Mutating a minibinder against translation initiation factor IF-3

The target is translation initiation factor IF-3 from a candidate division WWE3 bacterium.

Target sequence: MGKTKYYPVNEKISADEMRIIDDTGENQGVMSRDDALALAKRKELDLVVVAENAKPPVARMLEFRHFLRQQKDQERKAQRKSKQDIKQLRFGPNIADHDLNVRIKRAERFIDDGDKVKFTVQFRGRMITHKDVGRDKLHQIIEALGEKIDVEKDIWMEGSQMMLIIRPK

Starting binder sequence: SKLSRKELEKKFQEYTDKLYKEVDELKKKDPKASSRLLRILVIVEGLFEKDGKIEKFPGLSLFTKDEIEAAKKLYEEFLKEN

A model of the two together, with the target as the first chain:
């Protein structure tokens, strides 16, 4: 639950004077609140304070709905950067011990970085009748990573694929 | 030796006062440079208010990438001096 920040707009601006950046990005100088509002009204734009702690404050003339849309887009980009990724690692049920250890070390680095990891064991041909081999490999991975992880989704099948999702503890 | 937030705010205002004075002086001599510096200073004010966290600066998309980088440079110079 976040707090909404207020940006003084039009008549809600309390400052007696302000520096104005017009809609083309040009400095219009310092003017009174009344003069700034009149200018914005003539251009059919809104007046928005963008640097309230400056002396005098700086305001920009712009379309307020576009400003709000652009602000929401920036908030969305910031939220995406904070989301955890799910890294995928795939192998066959007959993977050699050395190659399995490579996958485990890769997974450990992802876990250390705060990511979730999805393992997929791909069965081909007759190997689908040897599901226990794949399950044993996934259990080896769980044991090797130990206390660093929690199992988010326990081993399941989708068609010819056996899957496991783990997360950092 | 370490500055309080209020002392840091005073230093920041002294720093930016010089630049706003330059904005005003440039307005008649080089209006494009004046306008660019003013837009940059808006970003510098936001950086100071948000402790350098540019992702939380409102209306950031209203500025060019070049203006954002110039503002970051000025803000870092301020921090090095204070």
């Amino acid at each position: 639950m976040g707090k909404t920040k207020y940006y003084p707009v039009n008549e809600k601006i309390s400052a007696d004077e302000m520096r104005i950046i017009d809609d083309t990005g040009e400095n219009q100088g310092v003017m009174s609140r009344d003069d700034a509002l009149a200018l914005a009204k003539r251009k059919e734009l809104d007046l928005v304070v963008v640097a309230e702690n400056a002396k005098p404050p700086v305001a920009r003339m712009l379309e307020f709905r576009h400003f709000l849309r652009q602000q929401k887009d920036q908030e969305r980009k910031a939220q995406r950067k904070s989301k955890q990724d799910i890294k995928q690692l795939r192998f066959g049920p007959n993977i050699a011990d050395h190659d399995l250890n490579v996958r485990i070390k890769r997974a450990e680095r992802f876990i250390d970085d705060g990511d979730k990891v999805k393992f997929t064991v791909q069965f081909r041909g007759r190997m689908i009748t040897h599901k226990d081999v794949g399950r044993d490999k996934l259990h080896q991975i769980i044991e090797a990573l130990g206390e660093k992880i929690d199992v988010e989704k326990d081993i399941w099948m989708e068609g010819s694929q056996m899957m496991l999702i783990i997360r950092p503890k | 030796s370490k500055l309080s937030r209020k002392e840091l705010e005073k230093k920041f205002q002294e720093y930016t006062d010089k630049l706003y004075k330059e904005v005003d002086e440039l307005k008649k001599k080089d209006p494009k440079a004046s306008s660019r510096l003013l837009r940059i200073l808006v970003i510098v004010e936001g950086l100071f208010e948000k402790d350098g966290k540019i992702e939380k600066f409102p209306g950031l998309s209203l500025f060019t990438k070049d203006e954002i980088e110039a503002a970051k440079k000025l803000y870092e110079e301020f921090l090095k001096e204070n």

All binding outcomes here come from assessing the interfaces of predicted structures, so both structures and outcomes are computed, not measured.

The first trial changes binder Tyr20 to Val and Arg39 to Ser, and predicted affinity is far lower. Tyr20, on helix 1, lies against target Arg19 and Ala54, while Arg39, on helix 2, covers target Ile21 and Gly25 and hydrogen bonds to the Gly25 backbone. Both short replacements hardly reach the target, and new hydrogen bonds elsewhere apparently cannot compensate. The starting sequence remains the working design.

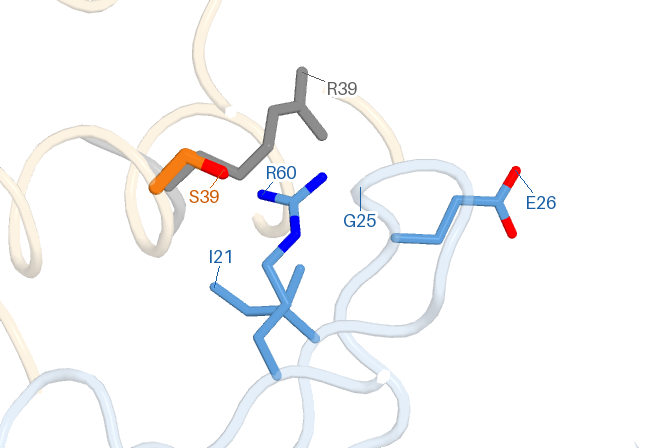
Binder Arg39 to Ser, with the old side chain gray, the new one orange, and target Ile21, Gly25, Glu26 and Arg60 blue. Each close-up shows one of several predicted models, with close polar atoms joined by dashes; the text counts only contacts that most of the models share.

Next, Leu38 to Thr with Val42 to Met, both on binder helix 2, is expected to reduce affinity sharply. Leu38 sits among target Arg19, Ile21, Asn27 and Val58, and Val42 meets target Val50, Ala51 and Val58. The variant cannot be placed reliably. Threonine may be too small and polar for this largely hydrophobic patch, or methionine too long.

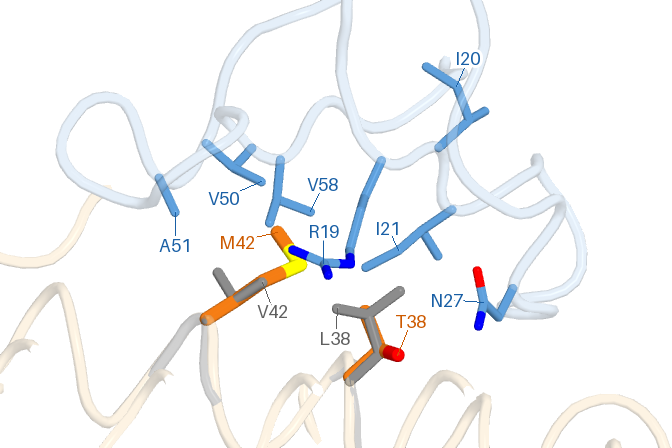
Binder Leu38 to Thr and Val42 to Met, overlaid on the earlier pose near target Ile21, Val50 and Val58.

With Ser34 to Asn alone, the design is predicted to bind far worse. This helix 2 serine hydrogen bonds to target Asn27. Asparagine can form such bonds too, yet no dependable arrangement of the complex emerges, which suggests that the site needs the serine's short reach.

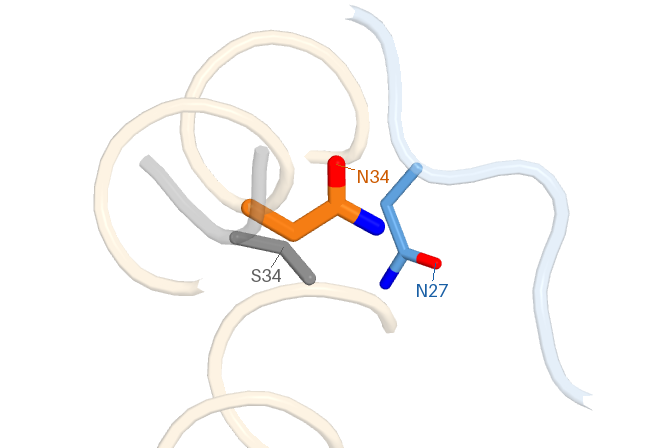
Binder Ser34 to Asn, overlaid on the earlier pose beside target Asn27.

The fourth trial pairs binder Asp24 to Gly with Glu45 to Gln, and it ranks far lower. Asp24 forms a salt bridge with target Arg19, and Glu45 rests on target Ala51 and Ala54. Glycine cannot make that bridge and may loosen helix 1, but the variant's placement is uncertain and the two effects cannot be separated.

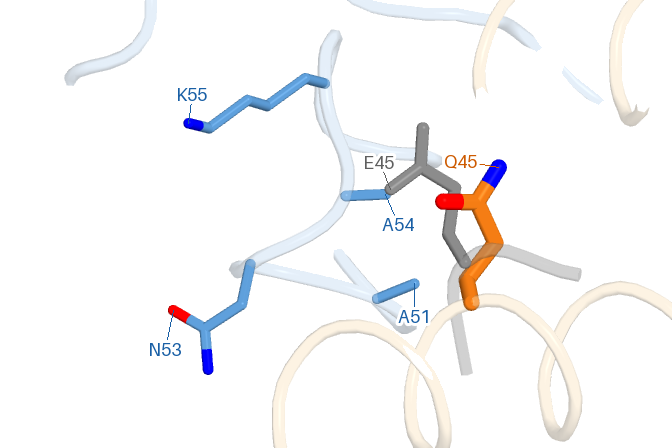
Binder Glu45 to Gln with target Ala51, Asn53, Ala54 and Lys55.

In the binder's loop, Gly59 to Phe and Phe63 to Ile come together, and predicted affinity increases. Gly59 only grazes target Phe67, whereas the new ring lies against target Tyr7, Val50 and Phe67. Phe63 has just a glancing contact with target Arg60, and Ile63 makes no consistent one. Covering the nonpolar patch plausibly outweighs contacts lost elsewhere with target Arg19, Ala51 and Gln74, though neither mutation is tested alone. Both enter the working design.

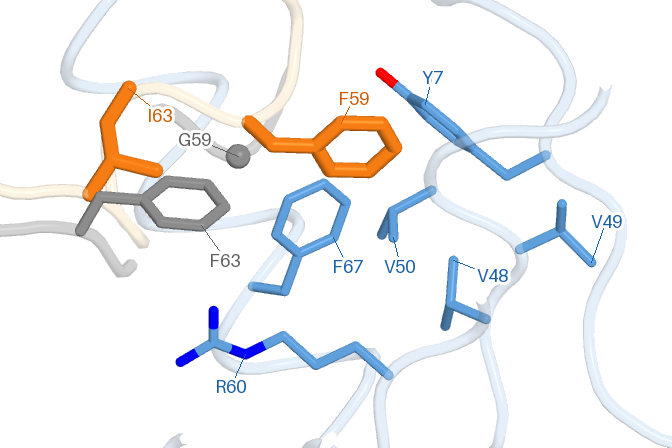
Binder Gly59 to Phe and Phe63 to Ile near target Tyr7, Val48, Val50, Arg60 and Phe67.

Changing Glu45 to His on binder helix 2 is expected to enhance affinity. Histidine rests on target Ala51 and Ala54 just as glutamate does, so the contacts do not explain the gain. A mostly neutral ring may simply suit two alanines better than a carboxylate. His45 joins the working design.

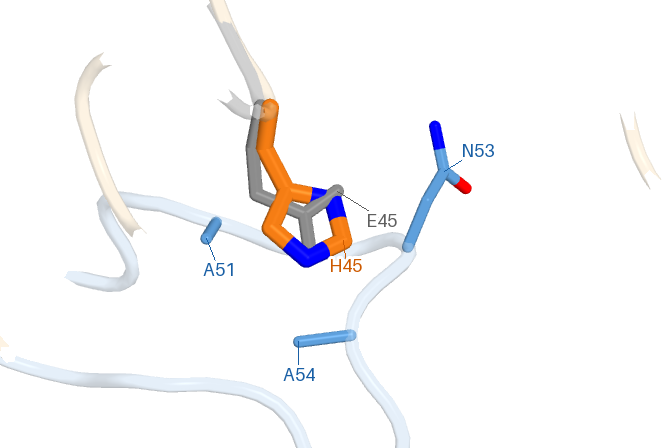
Binder Glu45 to His beside target Ala51, Asn53 and Ala54.

The seventh trial combines binder Tyr20 to Arg with Val42 to Glu, and predicted affinity decreases steeply. In the working design, Tyr20 touches target Arg19, Ala54 and Val58, and Val42 touches target Val50 and Val58. The variant has no trustworthy binding mode. Either charge could be responsible, since arginine would approach another arginine and glutamate would face two valines.

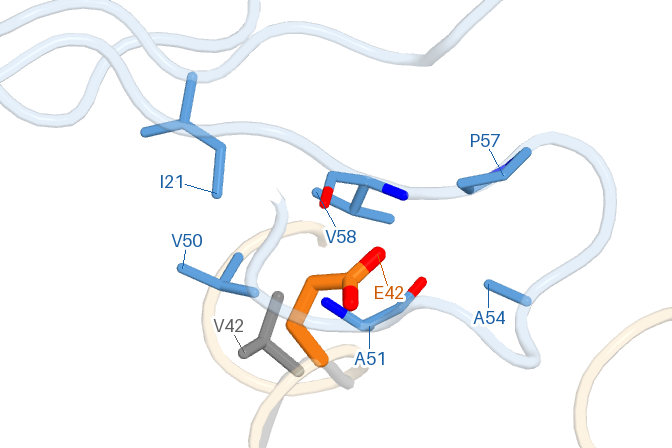
Binder Val42 to Glu, overlaid on the earlier pose among target Ile21, Val50, Ala51 and Val58.

Ser35 to Asn with Val42 to Ile, both on binder helix 2, ranks far lower. Asn35 keeps the serine's contact with target Glu26 and its hydrogen bond to the target Asn27 backbone, and Ile42 adds target Ile21 to the valine's partners. However, the binder shifts, gaining some other contacts while its Glu49 loses a hydrogen bond to target Asn53. Extra bulk at either position may disturb a close fit.

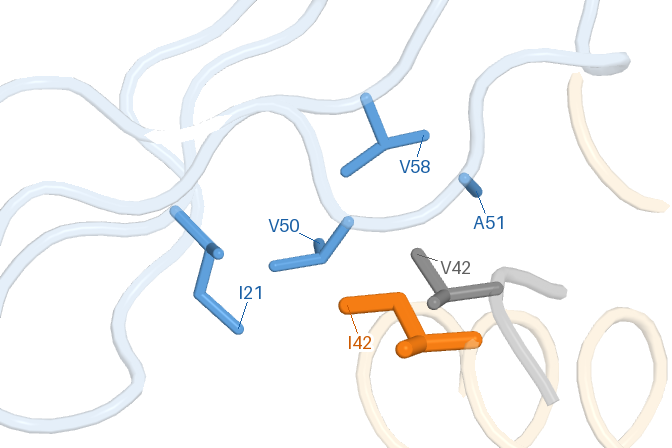
Binder Val42 to Ile with target Ile21, Val50, Ala51 and Val58.

Lys27 to Gln, on binder helix 1, leaves predicted affinity essentially unchanged. Lysine lies along target Asn27, Gln28 and Gly29, while glutamine concentrates on Asn27, hydrogen bonding to its backbone and side chain. This looks like an even trade of broad contact for polar bonds, and the working design keeps Lys27.

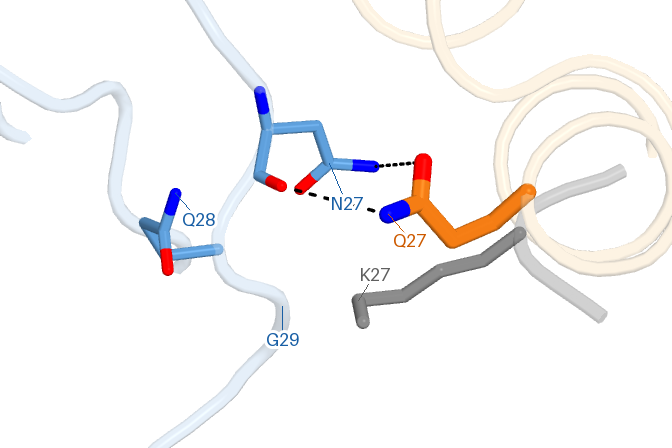
Binder Lys27 to Gln alongside target Asn27, Gln28 and Gly29.

The tenth trial changes binder Tyr20 to Glu and Phe59 to Tyr, and the variant is predicted to bind much worse. Glu20 stays against target Arg19 and hydrogen bonds to the target Lys55 backbone, but gives up target Ala54 and Val58. Where Phe59 meets target Tyr7, Val48, Val50 and Phe67, Tyr59 meets Val50 and Arg60, and the binder moves. Both sites lose nonpolar contact, a likely cause of the drop.

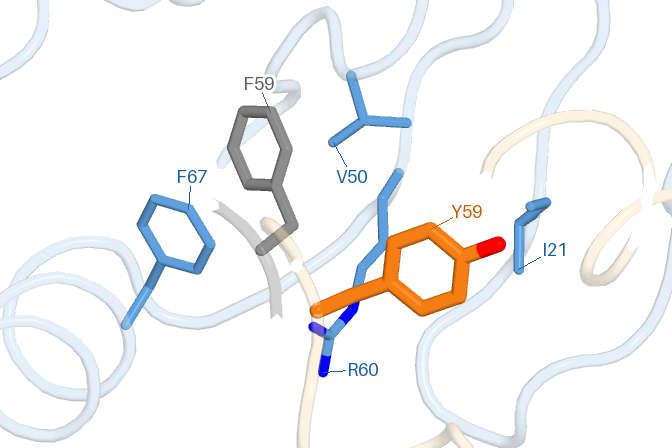
Binder Phe59 to Tyr, with the old binder overlaid on the new pose, near target Ile21, Val50, Arg60 and Phe67.

For binder Gln13 to Ala together with Leu38 to Pro, predicted affinity is much lower. Gln13 leans on target Lys55, and Leu38 on target Ile21, Asn27 and Val58, but the variant's position is too uncertain to assign new contacts. Proline is the stronger suspect, as it removes a hydrophobic anchor and tends to break helices.

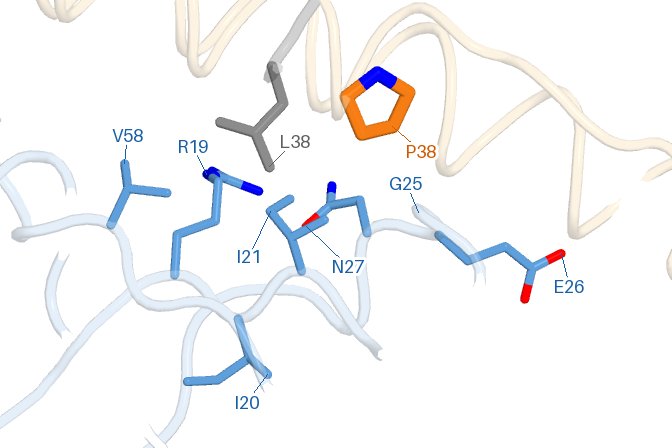
Binder Leu38 to Pro with target Arg19, Ile21, Asn27 and Val58.

Gln13 to Glu, on binder helix 1, ranks about level with the working design. Glutamate keeps the contact with target Lys55 and adds a salt bridge to it. The attraction may be offset by the cost of drawing both charges out of water, and the mutation is not carried forward.

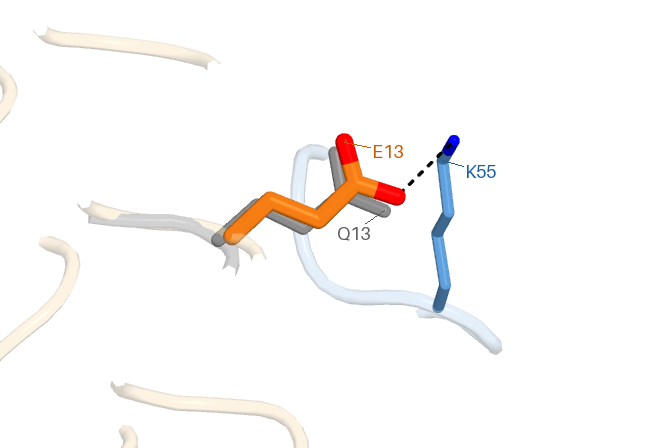
Binder Gln13 to Glu beside target Lys55.

The thirteenth trial, binder Tyr20 to Gln plus Pro58 to Gln, is expected to reduce affinity greatly. Gln20 hydrogen bonds to target Arg19 but lacks the ring's contacts with target Ala54 and Val58. In the loop, Pro58 touches target Tyr7 and makes a backbone hydrogen bond to target Gln71, whereas Gln58 rests on target Gln74. Losing the aromatic surface, the proline's hold on the loop, or both could account for this.

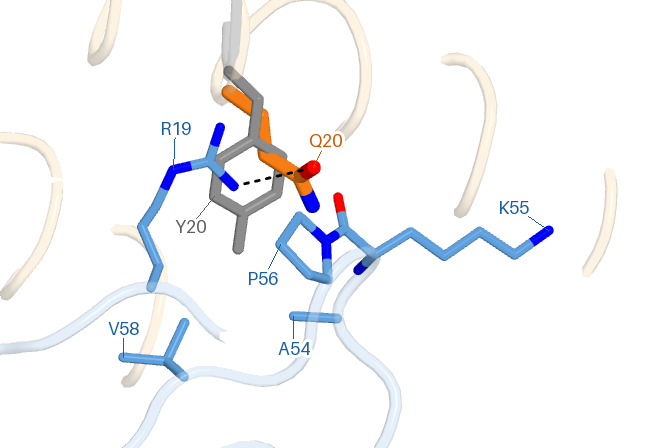
Binder Tyr20 to Gln near target Arg19, Ala54, Lys55 and Val58.

When binder Leu38 to Tyr is tried alone, predicted affinity decreases sharply. Leucine fits among target Ile21, Asn27 and Val58, and with tyrosine the binder finds no convincing placement. The site probably cannot take a larger ring with a polar tip. The earlier threonine and proline variants, though not isolated, also fit a need for leucine's shape and chemistry.

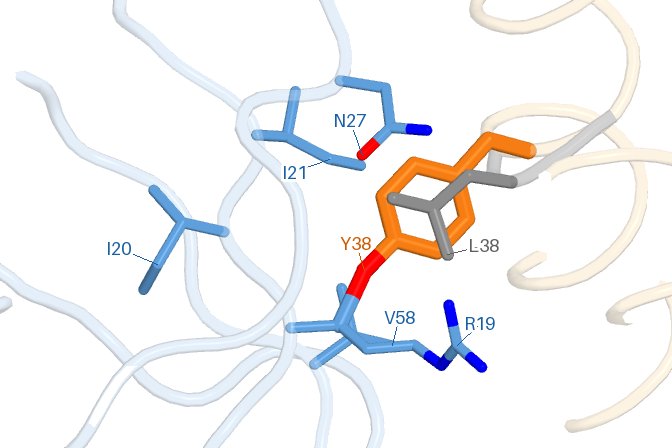
Binder Leu38 to Tyr among target Arg19, Ile21, Asn27 and Val58.

Binder Gln13 to Leu makes little difference to predicted affinity. Leucine lets go of target Lys55 and only brushes target Asn53. Since neither losing that lysine contact nor adding a salt bridge matters much, the position seems peripheral, and the working design keeps Gln13.

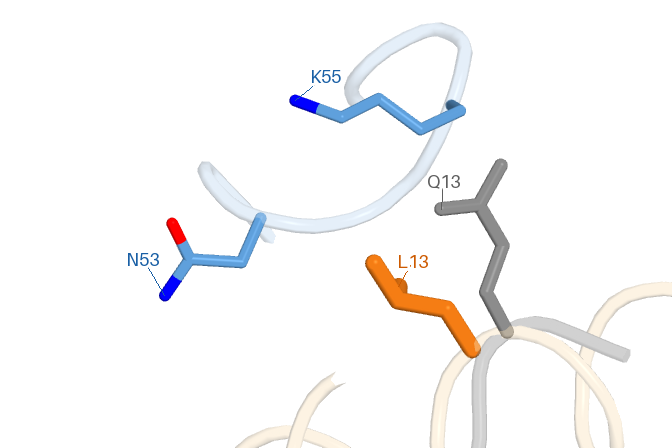
Binder Gln13 to Leu with target Asn53 and Lys55.

The best design overall carries Glu45 to His, Gly59 to Phe and Phe63 to Ile. It ranks far higher than the start, and its interface is predicted with confidence.

Final binder sequence: SKLSRKELEKKFQEYTDKLYKEVDELKKKDPKASSRLLRILVIVHGLFEKDGKIEKFPFLSLITKDEIEAAKKLYEEFLKEN

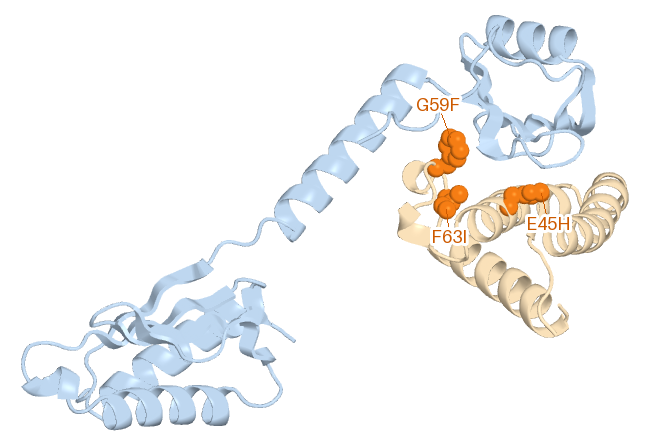
The whole final complex, with the target pale blue, the binder pale orange, and binder His45, Phe59 and Ile63 as orange spheres.

The predictions favor a binder that covers the target's hydrophobic strand residues with closely fitted side chains: Leu38 against target Ile21 and Val58, Val42 against target Val50 and Val58, and aromatic Tyr20 across target Arg19, Ala54 and Val58. In the binder's loop they favor Phe59, introduced with Ile63, on target Tyr7, Val48, Val50 and Phe67, with Pro58 beside it. At binder position 45, histidine is preferred to glutamate against target Ala51 and Ala54.

Around that core, the favored design keeps small Ser34 and Ser35 hydrogen bonded to target Asn27, Asp24 paired with target Arg19, and Arg39 reaching the target Gly25 backbone. Binder positions 13 and 27 tolerate the single mutations tried, without gain. The clearest things to avoid are asparagine at 34 and tyrosine at 38. Paired mutations also argue, less directly, against removing the ring at 20, adding bulk or charge at 42, and putting glycine at 24 or proline at 38 within the helices.